Biochemist: The target is a pyridoxamine 5'-phosphate oxidase N-terminal domain-containing protein from Actinomycetes.

Target sequence: MPLTSEQRQEFLAGPQLASLAVTGLDGRGPLTVPIWYQYRPGDELWVITGAESQKLRHIQAAGRFSLVAQRLEPTVRYVSVEGPVTRIEPMSEAQSREMAARFLPAASVEGYLRAAEQFGEQVVVFMRPEHWLSADLGSPGQP

Starting minibinder: MTRRQRRFLRILAKFERRSKGASRKARAEAVELFLNRAVQSDDGVPPEAMLDFLDEFVDEQFPPR

Folding the sequences together gives this model.
Amino acid sequence: MPLTSEQRQEFLAGPQLASLAVTGLDGRGPLTVPIWYQYRPGDELWVITGAESQKLRHIQAAGRFSLVAQRLEPTVRYVSVEGPVTRIEPMSEAQSREMAARFLPAASVEGYLRAAEQFGEQVVVFMRPEHWLSADLGSPGQP
Amino acid sequence: MTRRQRRFLRILAKFERRSKGASRKARAEAVELFLNRAVQSDDGVPPEAMLDFLDEFVDEQFPPR
């Protein structure tokens, strides 16, 4: 069944495995890719991408994107959210660290940040959540 | 065929061997990391510095017995 507003915000606030979707270019279907995201209830959702990435080109052309996050335990649950991009800014060291720390074990964060220096210029894309879809489908079948 | 491709495949093979006893959550998070880093490159293979990190990540999170 659908989640309450509080439940879907709290779900998204945790570091969930997620995918981004954005309108395709030149009449093609949507671009969809796995992505790390940050979200705090009441705030804008944000993602990091390369300044010259396909993701950013699609996002800039559409002016909006969708994100779906999901889990399998303790119950099967997803939250999908969509809205307009509100700002794009160069990524700070603090933002890079915050995202890595959210998704990686603490011991791995410094190694990741050093390796990530090889990615080239990165930007942070902020989106205002406007349209939500969600469900909790219960346990997947173990007694 | 490329050296980077073969290296990435070796890292994934190591992960597969070592992660058999790990929780479903830990395995899913590692797979997400591998995919997320692969899709950043046009040829689906992370840059060498990221392969160094992923190789070490597998050793740290899924150590040999």

Structural biologist: All structures and binding effects here are predictions, so experiments might show something different.

Biochemist: The first variant is Glu32Ser, in the binder's second helix, where glutamate rests against target Leu17. What happens?

Structural biologist: It ranks higher and becomes the best design so far. Ser32 hydrogen-bonds to target Trp36 through both backbone and side chain. A short polar residue probably lets the helix settle closer.

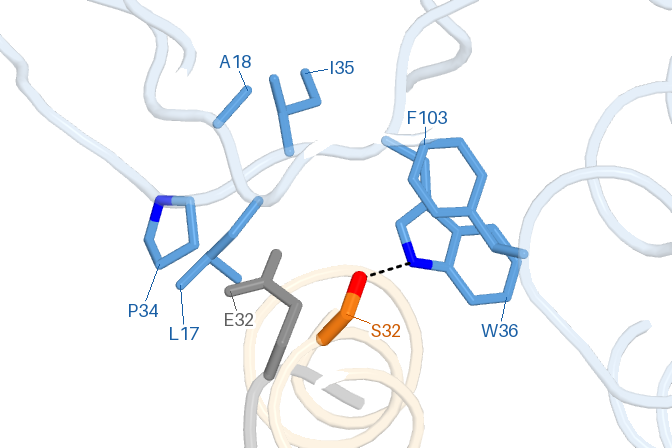
Glu32Ser near target Leu17 and Trp36, with the old side chain gray, the new one orange and target residues blue. Here and below, any dashes link polar atoms that lie close in one sampled model; the discussion ignores those that don't recur across predictions.

Biochemist: In the binder's third helix, Phe57 touches target Pro105 and Ser108. What about Phe57Tyr?

Structural biologist: Predicted affinity decreases, so phenylalanine stays. Tyrosine keeps only the Pro105 contact, perhaps because its hydroxyl fits awkwardly in this particular design.

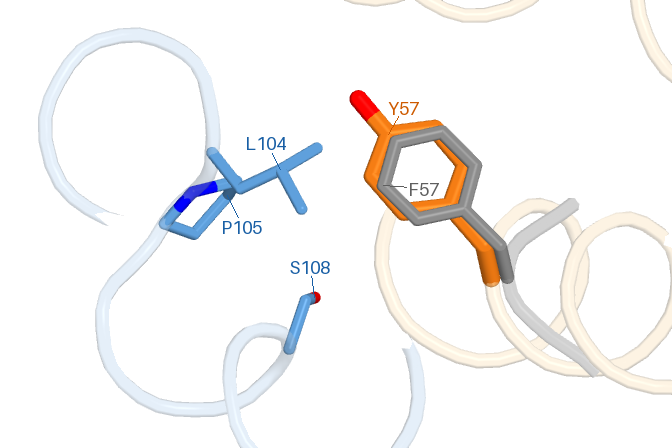
Phe57Tyr beside target Pro105 and Ser108.

Biochemist: Next come Asn36Leu, Gln40Val and Ala49Met together. The asparagine contacts target Pro34, Ile35 and Trp36, hydrogen-bonding to Ile35's backbone. The glutamine meets target Phe119, and the alanine Ala115 and Gln118.

Structural biologist: This variant ranks far lower and is dropped. No reliable binding arrangement is predicted. Losing the asparagine's hydrogen bond may contribute, but the three effects cannot be separated.

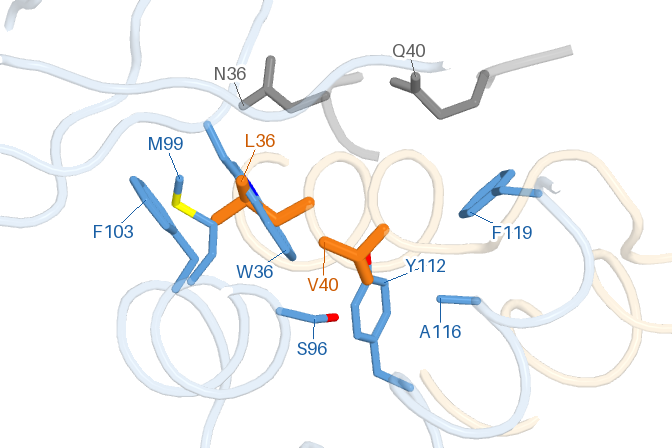
Asn36Leu and Gln40Val, overlaid on the earlier design's pose, near target Trp36, Tyr112 and Phe119.

Biochemist: Binder Phe53 lies along a target helix, against Ser108, Gly111, Tyr112 and Ala115. How does Phe53Tyr fare?

Structural biologist: It is predicted to impair binding, and Phe53 remains. Tyrosine gains a hydrogen bond to target Ser108's backbone, but that may not repay the cost of stripping water from its hydroxyl.

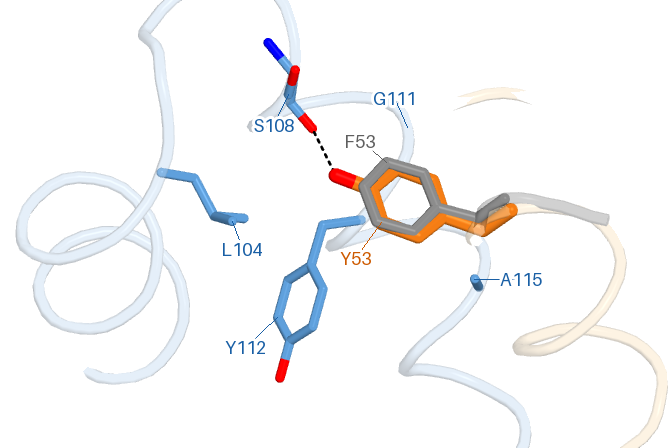
Phe53Tyr with target Ser108, Gly111, Tyr112 and Ala115.

Biochemist: Suppose Phe53Ser changes that same position, alongside Leu33Phe and Gln40His? Binder Leu33 touches target Trp36, Leu104 and Tyr112, while Gln40 meets target Phe119.

Structural biologist: Predicted affinity decreases sharply, and none is kept. The binder can no longer be placed with confidence. Removing the Phe53 ring is a plausible cause, though either other substitution could share the blame.

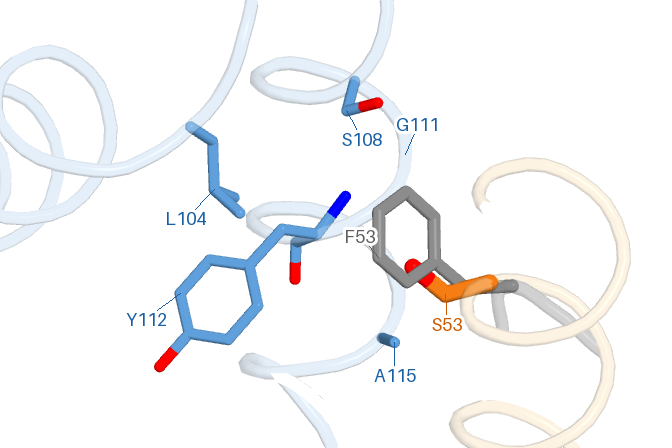
Phe53Ser near target Gly111, Tyr112 and Ala115.

Biochemist: Arg37, in the binder's second helix, contacts target Trp36 and Tyr112 and hydrogen-bonds to Tyr112 and Gln122. What does Arg37Met do?

Structural biologist: The ranking is essentially unchanged, so arginine stays. Methionine lies against target Tyr112 and Phe119 without those hydrogen bonds, suggesting that they bring little net benefit or that nonpolar contact compensates.

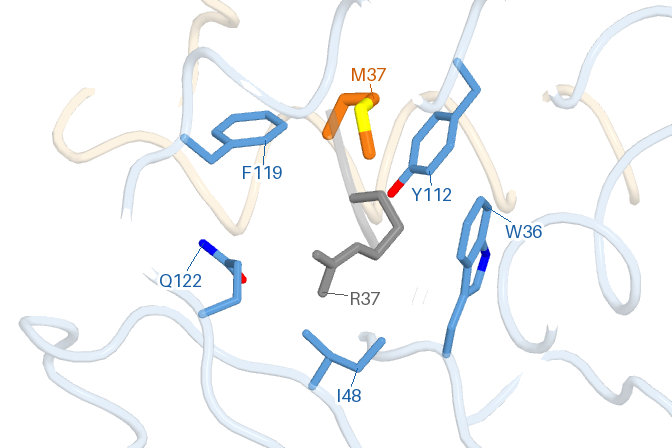
Arg37Met among target Trp36, Tyr112, Phe119 and Gln122.

Biochemist: And Arg37Gly, which removes the side chain reaching those target residues?

Structural biologist: Predicted affinity increases, making this the best design so far. Gly37 hydrogen-bonds to target Tyr112 through its backbone, and binder Ala49 gains a backbone hydrogen bond to target Gln118. Glycine usually destabilizes helices, so relief from crowding probably outweighs that cost.

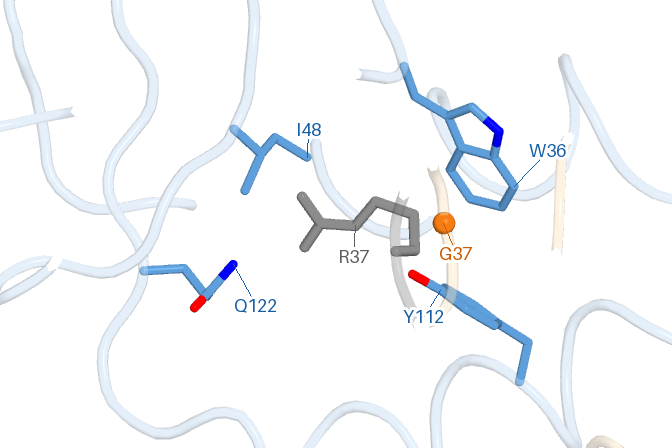
Arg37Gly with target Trp36, Tyr112 and Gln122.

Biochemist: Glu29, earlier in that binder helix, now touches target Pro105. What comes of reversing its charge with Glu29Arg?

Structural biologist: That ranks higher and is carried forward. Arg29 still touches Pro105. Binder Asn36 trades target Pro34 and Ile35 for a hydrogen bond to Tyr112, and binder Val39 reaches target Val33. The benefit may come from this rearrangement, as arginine forms no salt bridge with the target.

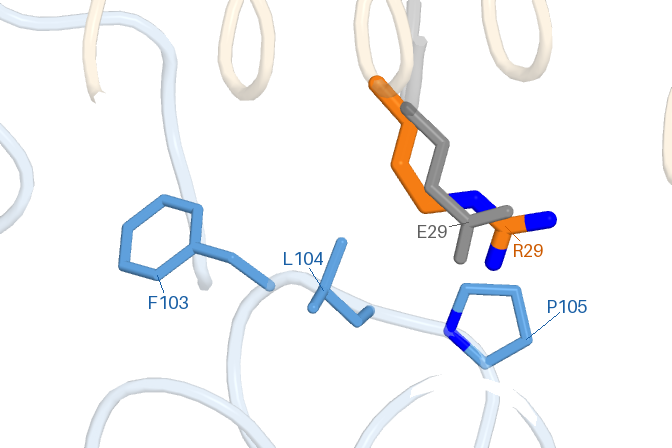
Glu29Arg beside target Phe103, Leu104 and Pro105.

Biochemist: What about Ser32Gln, replacing the serine that hydrogen-bonds to target Trp36?

Structural biologist: The substitution is predicted to impair binding, so serine is retained. Glutamine touches target Leu17 and Phe103 but loses the bonds to Trp36. Like the original glutamate, it seems too long.

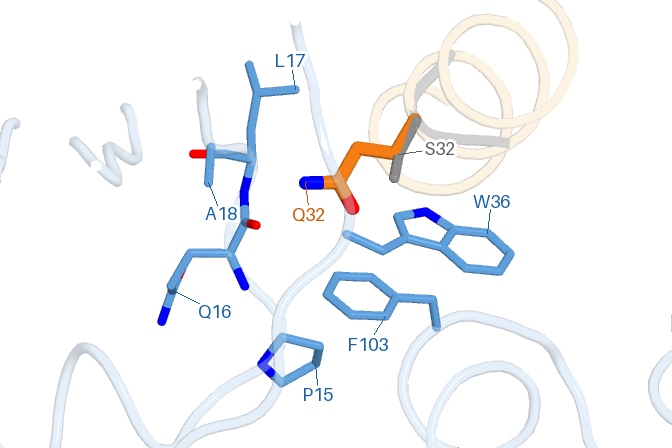
Ser32Gln near target Leu17, Trp36 and Phe103.

Biochemist: Binder Phe57 still meets target Pro105 and Ser108. How does Phe57Tyr do with Gly37 and Arg29 in place?

Structural biologist: This time predicted affinity holds about level, and the best design so far stands. Tyrosine keeps both contacts, so its effect apparently depends on the surrounding design.

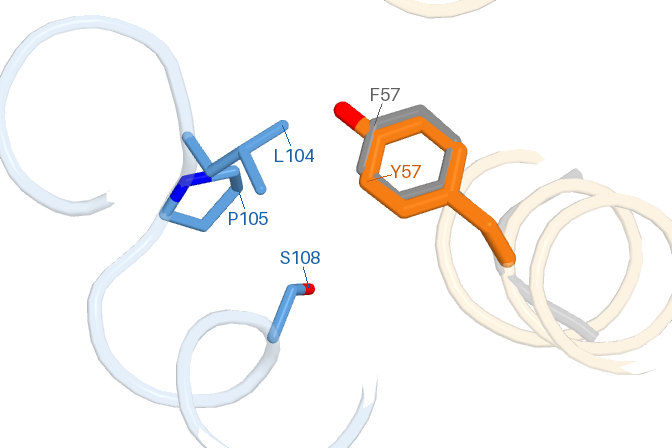
Phe57Tyr with target Leu104, Pro105 and Ser108.

Biochemist: Binder Gly37 now only grazes target Phe119. What happens with Gly37Arg?

Structural biologist: It ranks far lower, and glycine stays. Arginine contacts target Tyr112 and Phe119 and hydrogen-bonds to Tyr112, while binder Asn36 loses its own bond to that tyrosine. The bulky side chain may displace its neighbor from a more favorable interaction.

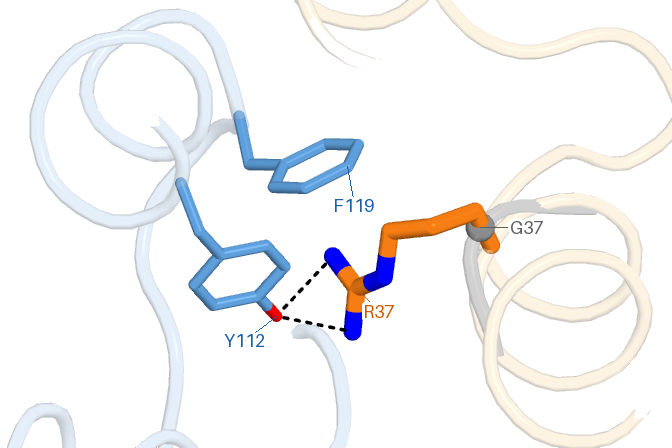
Gly37Arg beside target Tyr112 and Phe119.

Biochemist: In the binder's third helix, Ala49 touches target Ala115 and Gln118, with a backbone hydrogen bond to the latter. How about Ala49Leu?

Structural biologist: Predicted affinity decreases, so alanine is kept. Leucine makes the same contacts, which leaves the result largely unexplained, although binder Val39 shifts from target Val33 to Pro34.

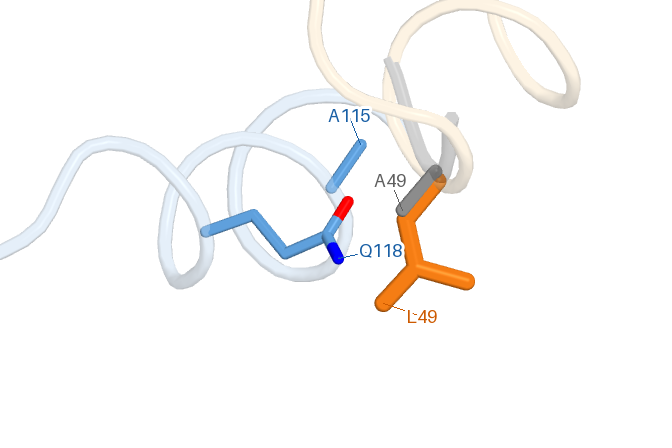
Ala49Leu against target Ala115 and Gln118.

Biochemist: Binder Asn36 rests on target Trp36 and hydrogen-bonds to Tyr112. What does Asn36Ile do?

Structural biologist: It is predicted to impair binding and is set aside. Isoleucine contacts target Ile35 and Trp36, but its side chain cannot hydrogen-bond to Tyr112, which is probably the cost.

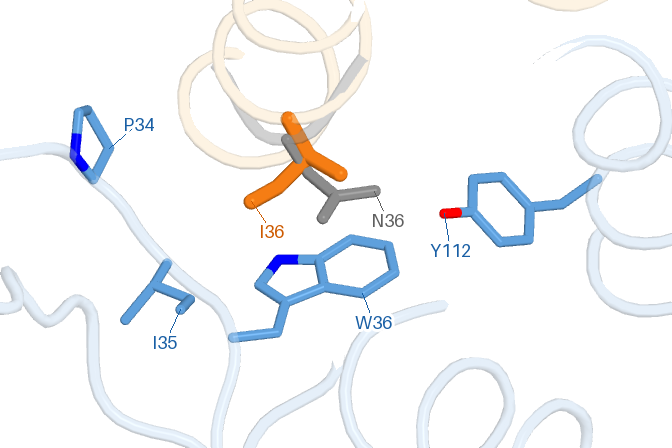
Asn36Ile near target Ile35, Trp36 and Tyr112.

Biochemist: And Asn36Phe, putting a ring where asparagine meets those same two target residues?

Structural biologist: That also ranks lower, leaving asparagine in place. Phenylalanine likewise touches target Ile35 and Trp36 without the hydrogen bond. Two differently shaped nonpolar residues both falling short suggests that polarity matters here.

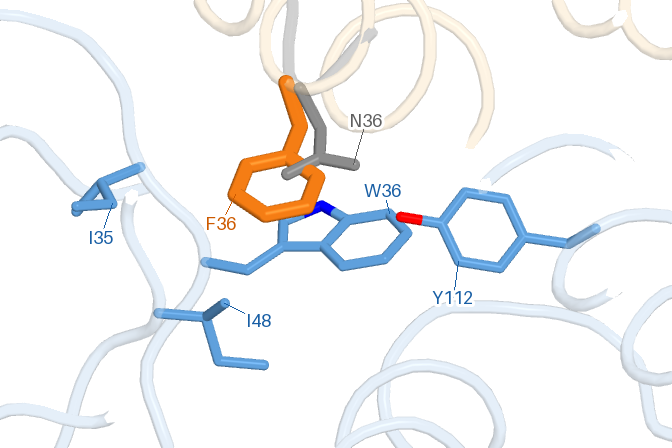
Asn36Phe among target Ile35, Trp36, Ile48 and Tyr112.

Biochemist: What about Arg24Lys, Gly37Ala and Phe57Tyr together? The arginine, in the binder's second helix, forms a salt bridge with target Glu73. The glycine skims target Phe119, and the phenylalanine meets Pro105 and Ser108.

Structural biologist: The combination is predicted to improve binding and becomes the best design so far. All three positions keep their contacts, and binder Val39 gains a backbone hydrogen bond to target Lys55. That bond also appears with Phe57Tyr alone, without a higher ranking. Alanine might steady the helix while staying small, but no single substitution can be credited.

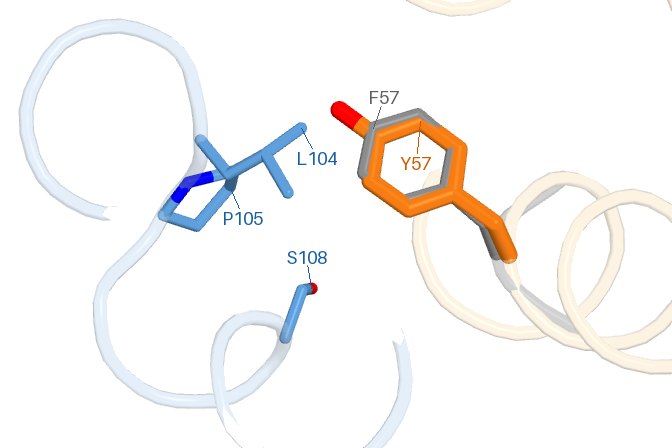
Phe57Tyr near target Leu104, Pro105 and Ser108.

Biochemist: Binder Lys24 now pairs with target Glu73. How does Lys24Pro compare?

Structural biologist: It ranks about the same, so lysine stays. Proline loses the salt bridge and hardly reaches Glu73, suggesting that this charge pair contributes little.

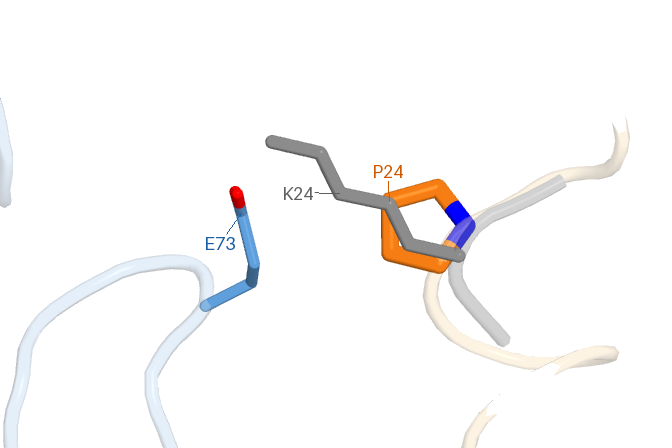
Lys24Pro beside target Glu73.

Biochemist: Which design is best overall?

Structural biologist: The one carrying Arg24Lys, Glu29Arg, Glu32Ser, Arg37Ala and Phe57Tyr. It ranks far higher than the start, and its interface is predicted with confidence.

Its sequence: MTRRQRRFLRILAKFERRSKGASKKARARAVSLFLNAAVQSDDGVPPEAMLDFLDEYVDEQFPPR

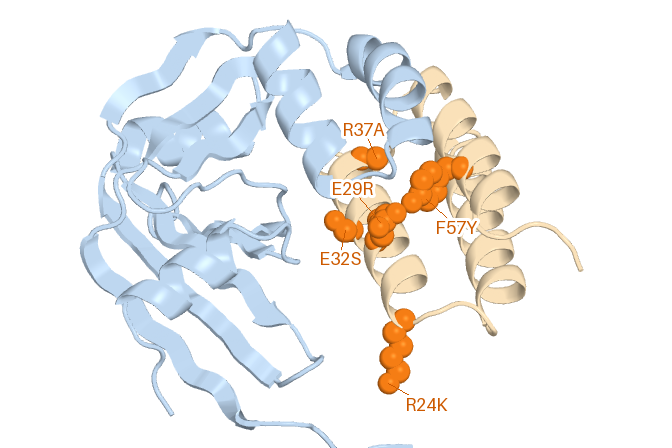
The whole final complex, with the target pale blue, the binder pale orange and side chains that differ from the start as orange spheres.

Biochemist: So what does this target want from a binder?

Structural biologist: Along the binder's second helix, the predictions favor compact residues around target Trp36 and Tyr112: serine at 32 and asparagine at 36 for hydrogen bonds, and glycine or alanine at 37. Binder Leu33 supplies nonpolar contact with both rings, and arginine is preferred over glutamate at 29.

On the third helix, binder Ala49, Met50 and Phe53 cover the target's helical surface from Ser108 to Phe119. The predictions favor keeping 49 small and 53 a plain aromatic ring. Position 57 accepts phenylalanine or, depending on context, tyrosine, and the salt bridge at 24 looks dispensable.

They argue against long side chains at 32, nonpolar replacements at 36, bulk at 37 or 49, and a hydroxyl on the ring at 53.